Scientist: The target is a DNA binding HTH domain-containing protein from Hyphomicrobiales.

Target sequence: MTEPQPDQAALDQLVGLPIAEVERDLILATLRETGGNRTHAAAILGVAIRTLRNKIGAYAAEGHDVPEPPSSFVA

Starting minibinder: SSLSKRRRRKLKRLVKRFKRIKRRISDRYIEKVERRLRKRKKKGEISEEEVEKAVKALKKILKRFEERAFETAEENVEEILEEEES

Backbone model:
Amino acid sequence: MTEPQPDQAALDQLVGLPIAEVERDLILATLRETGGNRTHAAAILGVAIRTLRNKIGAYAAEGHDVPEPPSSFVA
Amino acid sequence: SSLSKRRRRKLKRLVKRFKRIKRRISDRYIEKVERRLRKRKKKGEISEEEVEKAVKALKKILKRFEERAFETAEENVEEILEEEES
């Protein structure tokens, strides 16, 4: 009764599409909404803070605009 | 305290904004994927049925991730609020 691999055939059509772009966009948008607060962004995104910092560093190296951490001197 | 209540409201609103952002990004991505698949259909590389199945599969995957992400965001933010209030 179970159809062999119809979901796999459909998923094969998704191969090569930029799913990493979705992840990056979500991370950066969430980080902007927290005002650059990496701890809050990591919690909301459900990722470890070390993982988030690594990804943000990679995005900056790729030339993406990464929000700076909140400053204690900003009023 | 009033400061503690203000931070709780701010973080709760942030989770609501996160949910909207994630849905918006997912919808835009689905649109991009569908456009790319329909170009392949026009080239005769795939059928209309394959386009529809792939888009349906993508929506199902993203919805499952969305449900888990919302649940996680709410739980993790609540943990932050408990730590900051204690």
């Amino acid at each position: 009764m179970t159809e062999p691999q119809p979901d796999q055939a459909a998923l094969d059509q998704l191969v090569g599409l930029p799913i990493a772009e979705v992840e990056r966009d979500l991370i950066l948008a969430t980080l902007r909404e927290t005002g650059g607060n990496r701890t809050h962004a990591a919690a909301i995104l459900g990722v470890a803070i070390r993982t988030l910092r690594n990804k943000i560093g990679a995005y900056a190296a790729e030339g993406h605009d990464v929000p700076e951490p909140p400053s204690s001197f900003v009023a | 305290s009033s400061l503690s209540k203000r931070r709780r409201r701010k973080l709760k609103r942030l989770v609501k904004r996160f949910k909207r952002i994630k849905r918006r990004i997912s919808d835009r991505y689905i649109e991009k994927v569908e456009r790319r698949l329909r170009k392949r259909k026009k080239k005769g590389e795939i059928s209309e049925e394959e386009v529809e199945k792939a888009v349906k599969a993508l929506k199902k995957i993203l919805k499952r991730f969305e449900e888990r992400a919302f649940e996680t965001a709410e739980e993790n933010v609540e943990e932050i609020l408990e730590e900051e209030e204690s």

All structures and binding outcomes here are computational predictions, and none has been measured.

What happens with the binder edits I25→K and I80→N?

Colleague: That variant underperforms the starting design in silico. Binder I25 originally rests against target V22, D25 and L26, and binder I80 against target H40 and A43. The variant has no reliable pose. Making both contacts polar may cost hydrophobic burial.

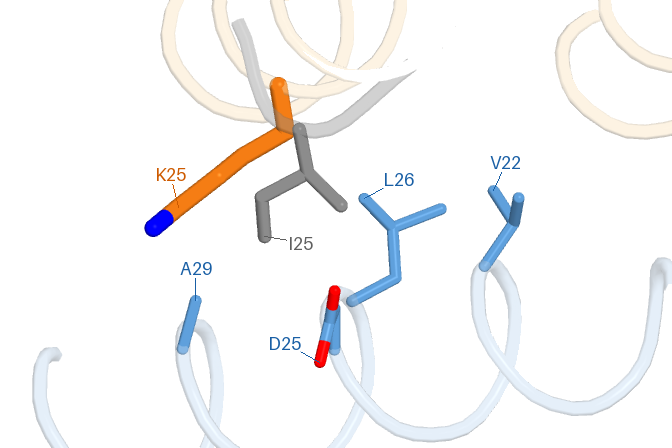
Binder I25→K near target V22, D25, L26 and A29, with the old side chain gray, the new one orange and target residues blue. Dashes in these pictures mark polar contacts in a single prediction; some don't hold up in repeat predictions, and the text doesn't count them.

Scientist: What about L11→P in the first helix and A54→M in the second?

Colleague: The pair underperforms in silico. Binder L11 originally meets target H40, and binder A54 meets target A10 and Q13, but the new placement is uncertain. Proline may disrupt the helix, or methionine may crowd its neighbors.

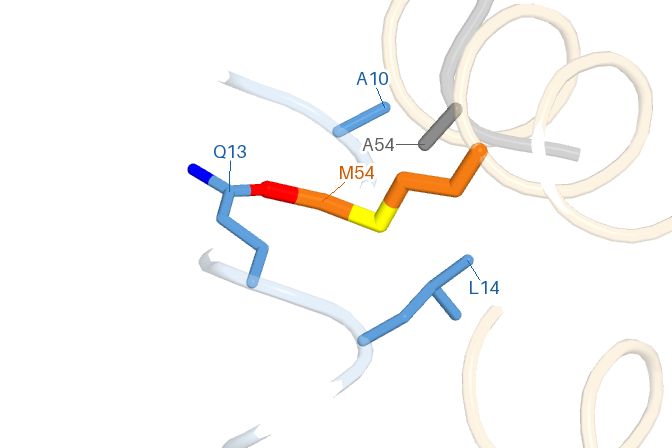
Binder A54→M beside target A10, Q13 and L14.

Scientist: And K22→Y with V77→W?

Colleague: It also underperforms in silico. Binder K22 lies against target L26 and binder V77 against target I44. The aromatic replacements could be too bulky, though there is no dependable pose to confirm that.

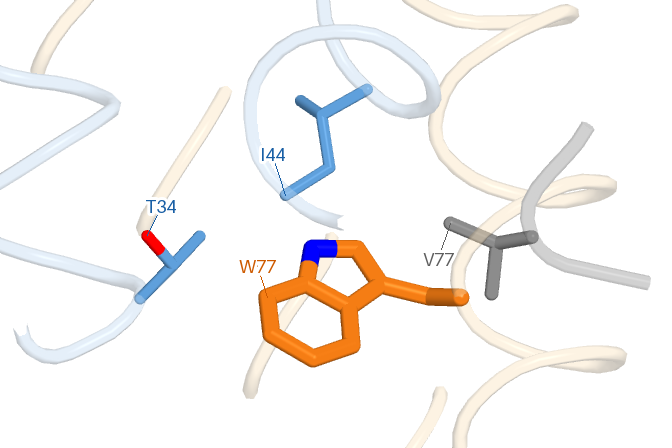
Binder V77→W with target T34 and I44.

Scientist: How do L37→I and R40→F fare in the first helix?

Colleague: They underperform in silico, so the start remains the running best. Binder L37 grazes target Q13, to which binder R40 donates a hydrogen bond. A phenylalanine side chain cannot supply that bond, which may matter, but the variant's contacts are unresolved.

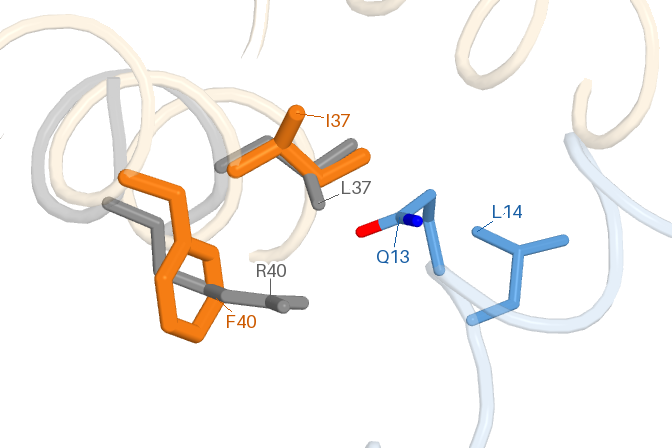
Binder L37→I and R40→F, overlaid on the earlier pose, near target Q13 and L14.

Scientist: What comes of L11→M with I61→R?

Colleague: This variant outperforms the start by a wide margin in silico and becomes the running best. Binder M11 keeps the contact with target H40, while position 61, in the second helix, goes from brushing target L11 to brushing target Q8. Binder L37 now meets target L14, binder L58 moves from target L14 to L11, and binder R40 and A54 lose target Q13. That repacking may help, but neither edit can be credited alone.

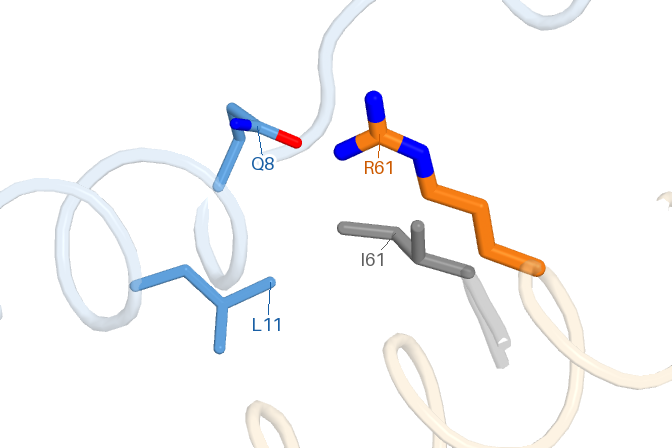
Binder I61→R near target Q8 and L11.

Scientist: With those carried forward, what do K5→R and K22→R do?

Colleague: They underperform heavily in silico. Binder position 5 has no lasting contact either way, and R22 touches target L26 as lysine does. Binder L14 gains target I44, while binder I21 loses target A29. These small changes don't explain the drop.

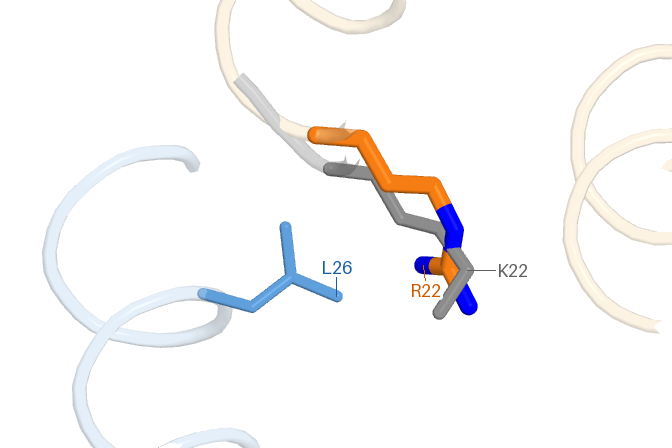
Binder K22→R beside target L26.

Scientist: Suppose K22→Y comes with L58→F?

Colleague: In silico, that greatly underperforms the running best. Binder Y22 stays on target L26, while position 58 trades target L11 for V15, P18 and I19. Binder Y29 even adds a hydrogen bond to target D25, so extra contacts need not mean better predicted binding.

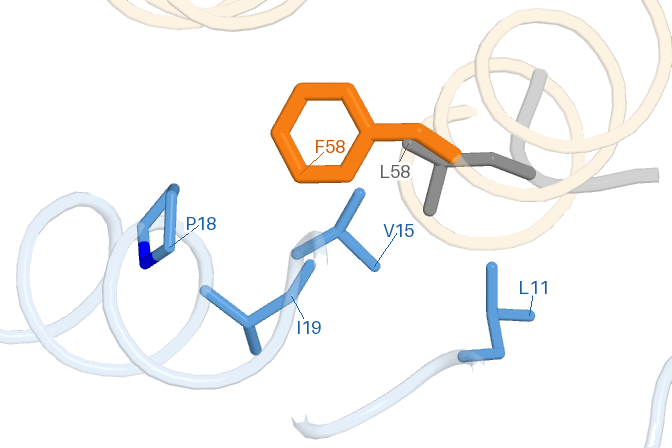
Binder L58→F among target L11, V15, P18 and I19.

Scientist: What about M11→L and L14→Y, a helical turn apart?

Colleague: The variant underperforms badly in silico. Binder position 11 lets go of target H40, and position 14 leaves target E33 to skim H40. The pose shifts, breaking binder R17's salt bridge to target E33 and taking binder F18 off target L26 and T30. Tyrosine may not fit where leucine sits.

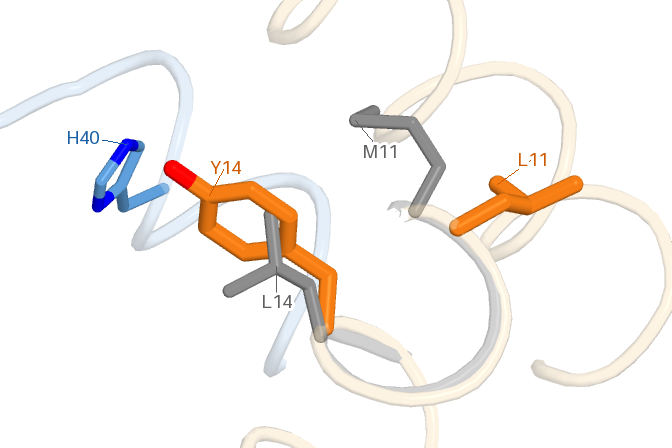
Binder L14→Y and M11→L near target H40, with the old binder overlaid on the new pose.

Scientist: And L37→Y with A54→S?

Colleague: That underperforms by a lot in silico. Binder L37 nestles against target L14 in the running best, while binder A54 has no stable partner. The variant cannot be placed confidently, perhaps because a larger, more polar ring spoils the leucine pairing.

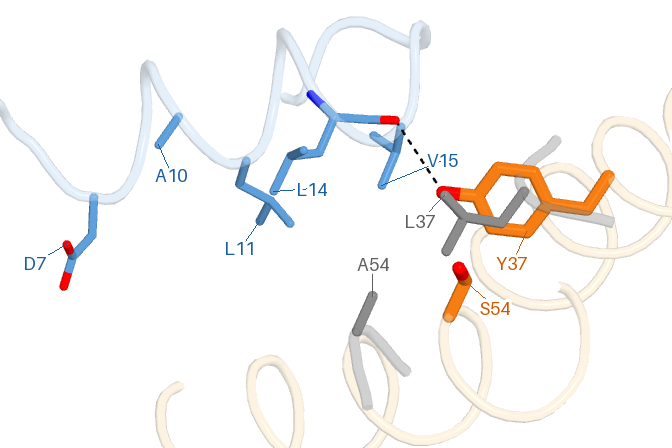
Binder L37→Y and A54→S with target D7, A10, L11, L14 and V15.

Scientist: How about K22→L and I80→L?

Colleague: Together they sharply underperform in silico. Binder L22 retains target L26, and position 80 goes from grazing target H40 and A43 to resting on H40. Binder Y29 and F65 gain contacts, while binder R36 loses target L17. No clear cause emerges.

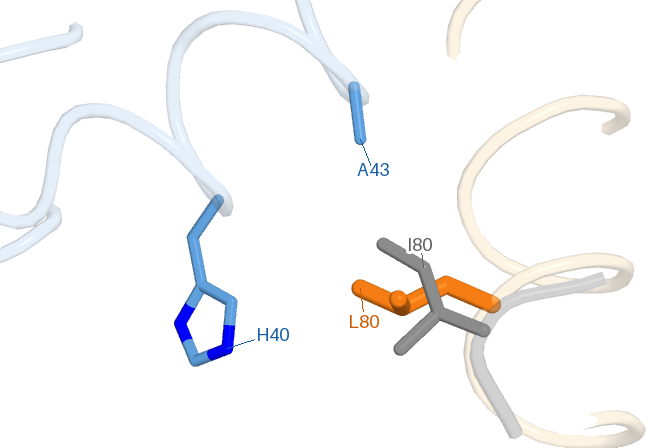
Binder I80→L beside target H40 and A43.

Scientist: What follows from M11→Q and A69→V?

Colleague: The variant strongly underperforms in silico. Binder Q11 loses target H40, while position 69, previously without a steady partner, just reaches target G46. In the shifted pose, binder L14 and R17 lose their contact and salt bridge with target E33. Glutamine may be too polar to replace methionine against the histidine ring.

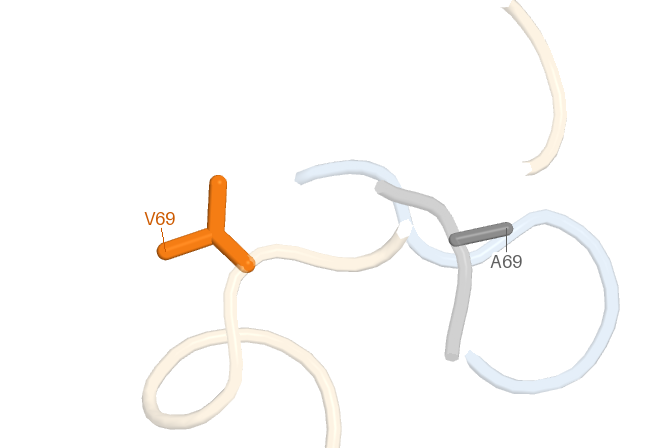
Binder A69→V, with the old binder overlaid on the new pose and no target residue near enough to draw.

Scientist: And L14→N plus A54→Y?

Colleague: In silico it underperforms severely. Binder N14 gives up target E33, and the pose is different. Unlike the alanine, binder Y54 engages target L11 and hydrogen-bonds to target D12 and the L17 backbone. Those gains apparently don't compensate for leaving the old arrangement.

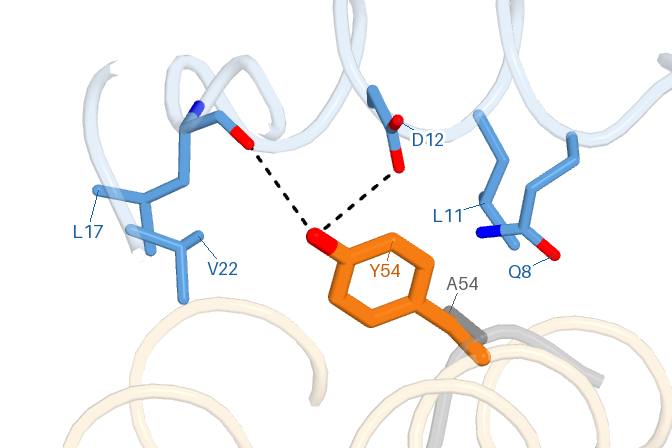
Binder A54→Y with target Q8, L11, D12, L17 and V22, the old binder overlaid on the new pose.

Scientist: What about V33→F in the first helix and T72→A in the second?

Colleague: This outperforms the running best in silico and takes its place. Binder V33 only brushes target L11 and L17, whereas F33 settles against target L14, V15 and P18, a nonpolar patch suited to an aromatic ring. Binder Y29 gains hydrogen bonds to target R24 and D25, although some contacts go, including binder F18's with target T30. Binder position 72 skims target A43 and G46 either way, so F33 looks the likelier contributor, but the edits aren't separated.

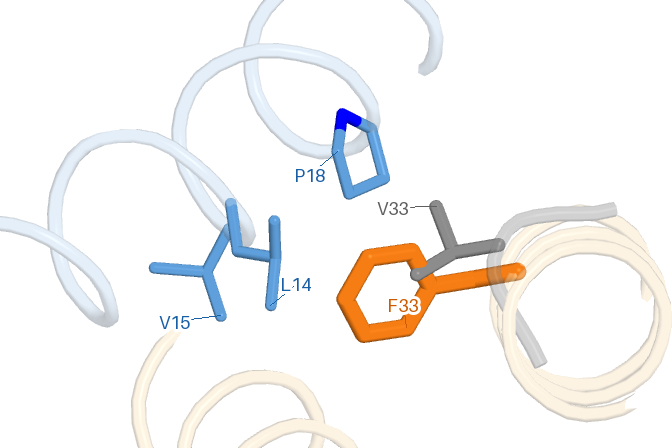
Binder V33→F with target L14, V15 and P18, the old binder overlaid on the new pose.

Scientist: Building on that, what do K22→R and I80→V give?

Colleague: A variant that underperforms by a large margin in silico. Binder R22 keeps target L26. Binder I80 sits against target A43, while the shorter valine only grazes target T39, H40 and A43, so looser packing may contribute.

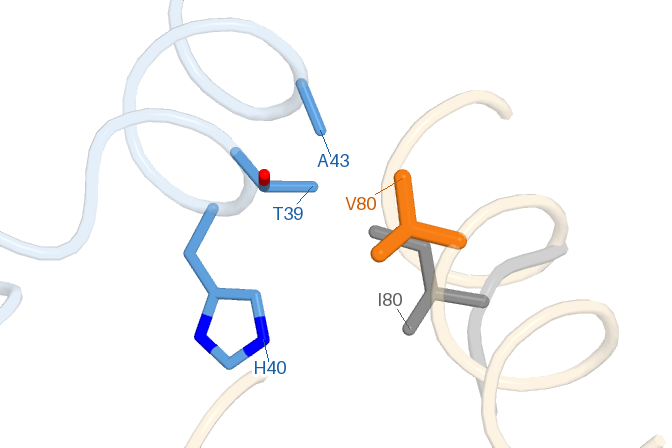
Binder I80→V near target T39, H40 and A43.

Scientist: How does F18→V with R40→M compare?

Colleague: It comes out about level in silico, and the running best stays. Binder position 18 keeps target I44 and exchanges target L26 for T30, while position 40 loses a faint touch on target L14. Binder V15 gains target I44 and binder E84 hydrogen-bonds to target H40, possibly offsetting the losses.

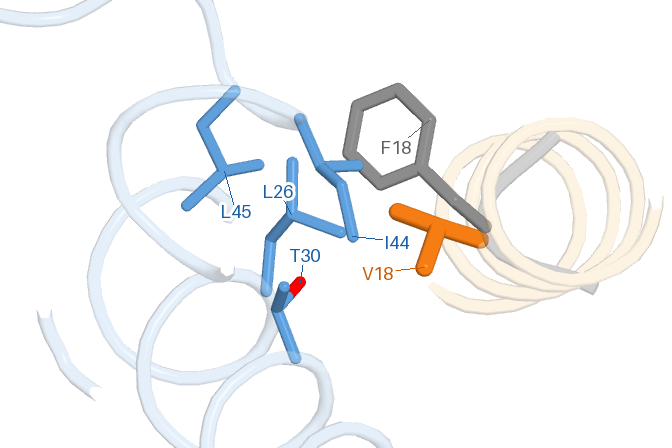
Binder F18→V among target L26, T30, I44 and L45.

Scientist: And F18→V with K22→R?

Colleague: Again roughly a tie in silico, so neither is kept. Binder V18 makes the same exchange, R22 holds target L26, and binder M11 and V15 reach target I44. Position 18 seems not to need a ring, and R22 is tolerated here, which cautions against blaming it alone for earlier drops.

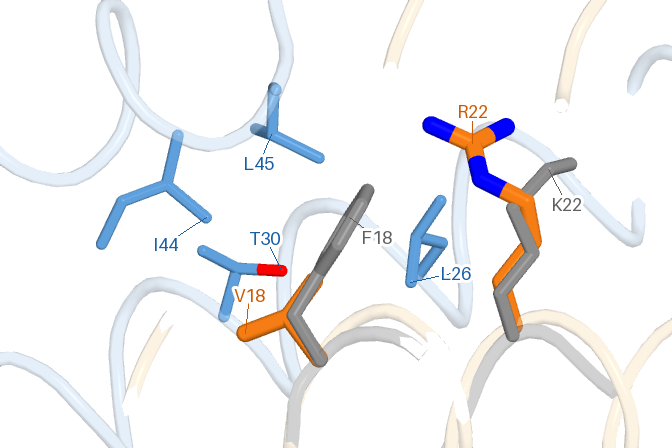
Binder F18→V and K22→R with target L26, T30, I44 and L45.

Scientist: What happens with R17→K and F33→L?

Colleague: They underperform steeply in silico. In the running best, binder R17 forms a salt bridge with target E33, and binder F33 covers target L14, V15 and P18. No trustworthy pose remains. Lysine keeps the charge and leucine the hydrophobicity, so shape or reach may matter at either site.

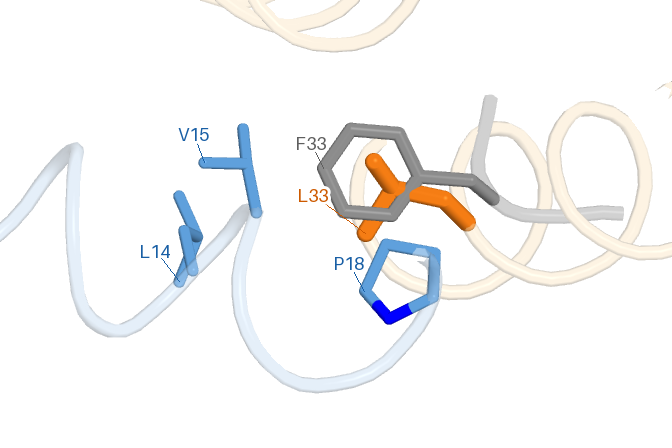
Binder F33→L, overlaid on the earlier pose, near target L14, V15 and P18.

Scientist: And L14→Y with F33→V?

Colleague: That greatly underperforms in silico. Binder position 14 moves from target E33 to H40, and position 33 leaves its patch for target L17. The pose shifts and binder R17 loses its salt bridge, as in the other variant with Y14, suggesting that tyrosine displaces this helix.

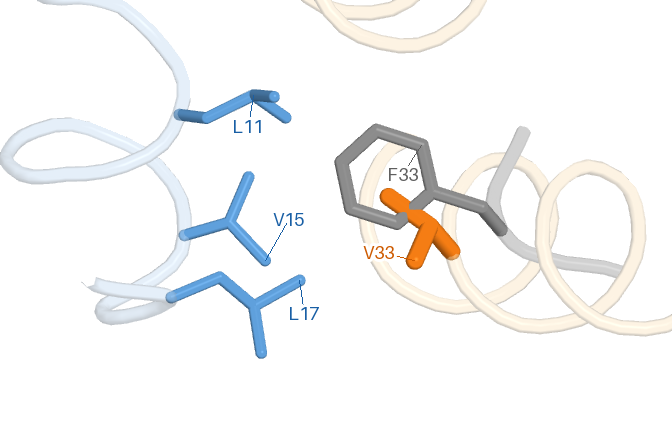
Binder F33→V with target L11, V15 and L17, the old binder overlaid on the new pose.

Scientist: Which design is best overall?

Colleague: The one carrying L11→M, V33→F, I61→R and T72→A. It far outperforms the start in silico, with a confidently predicted interface.

Final sequence: SSLSKRRRRKMKRLVKRFKRIKRRISDRYIEKFERRLRKRKKKGEISEEEVEKAVKALKKRLKRFEERAFEAAEENVEEILEEEES

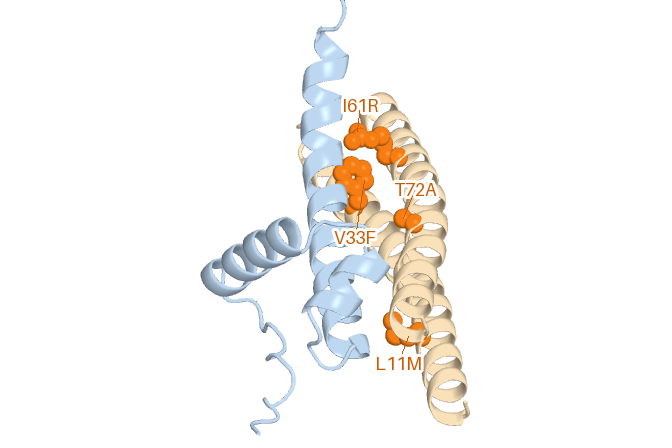
The whole final complex, with the target pale blue, the binder pale orange and side chains that differ from the start as orange spheres.

Scientist: So what does this target want from a binder?

Colleague: The predictions favor a largely hydrophobic face with a few polar anchors. On the binder's first helix, that means M11 against target H40, a nonpolar residue at 18 against target I44, I25 against target V22 and L26, aromatic F33 over target L14, V15 and P18, and L37 beside target L14. Binder R17 and R36 form salt bridges with target E33 and E21 respectively, and binder Y29 hydrogen-bonds to target R24 and D25.

On the second helix, binder L58, R61 and F65 gather around target I19, and binder L62 meets target V22. Small A73 on the binder fits against target I44, while binder N76 and I80 hold target A43 through a backbone hydrogen bond and nonpolar contact.

The predictions disfavor variants with proline or glutamine at binder position 11, tyrosine or asparagine at 14, smaller residues at 33, or replacements for L37 or I80. Because the edits come in pairs, each of these preferences remains an inference.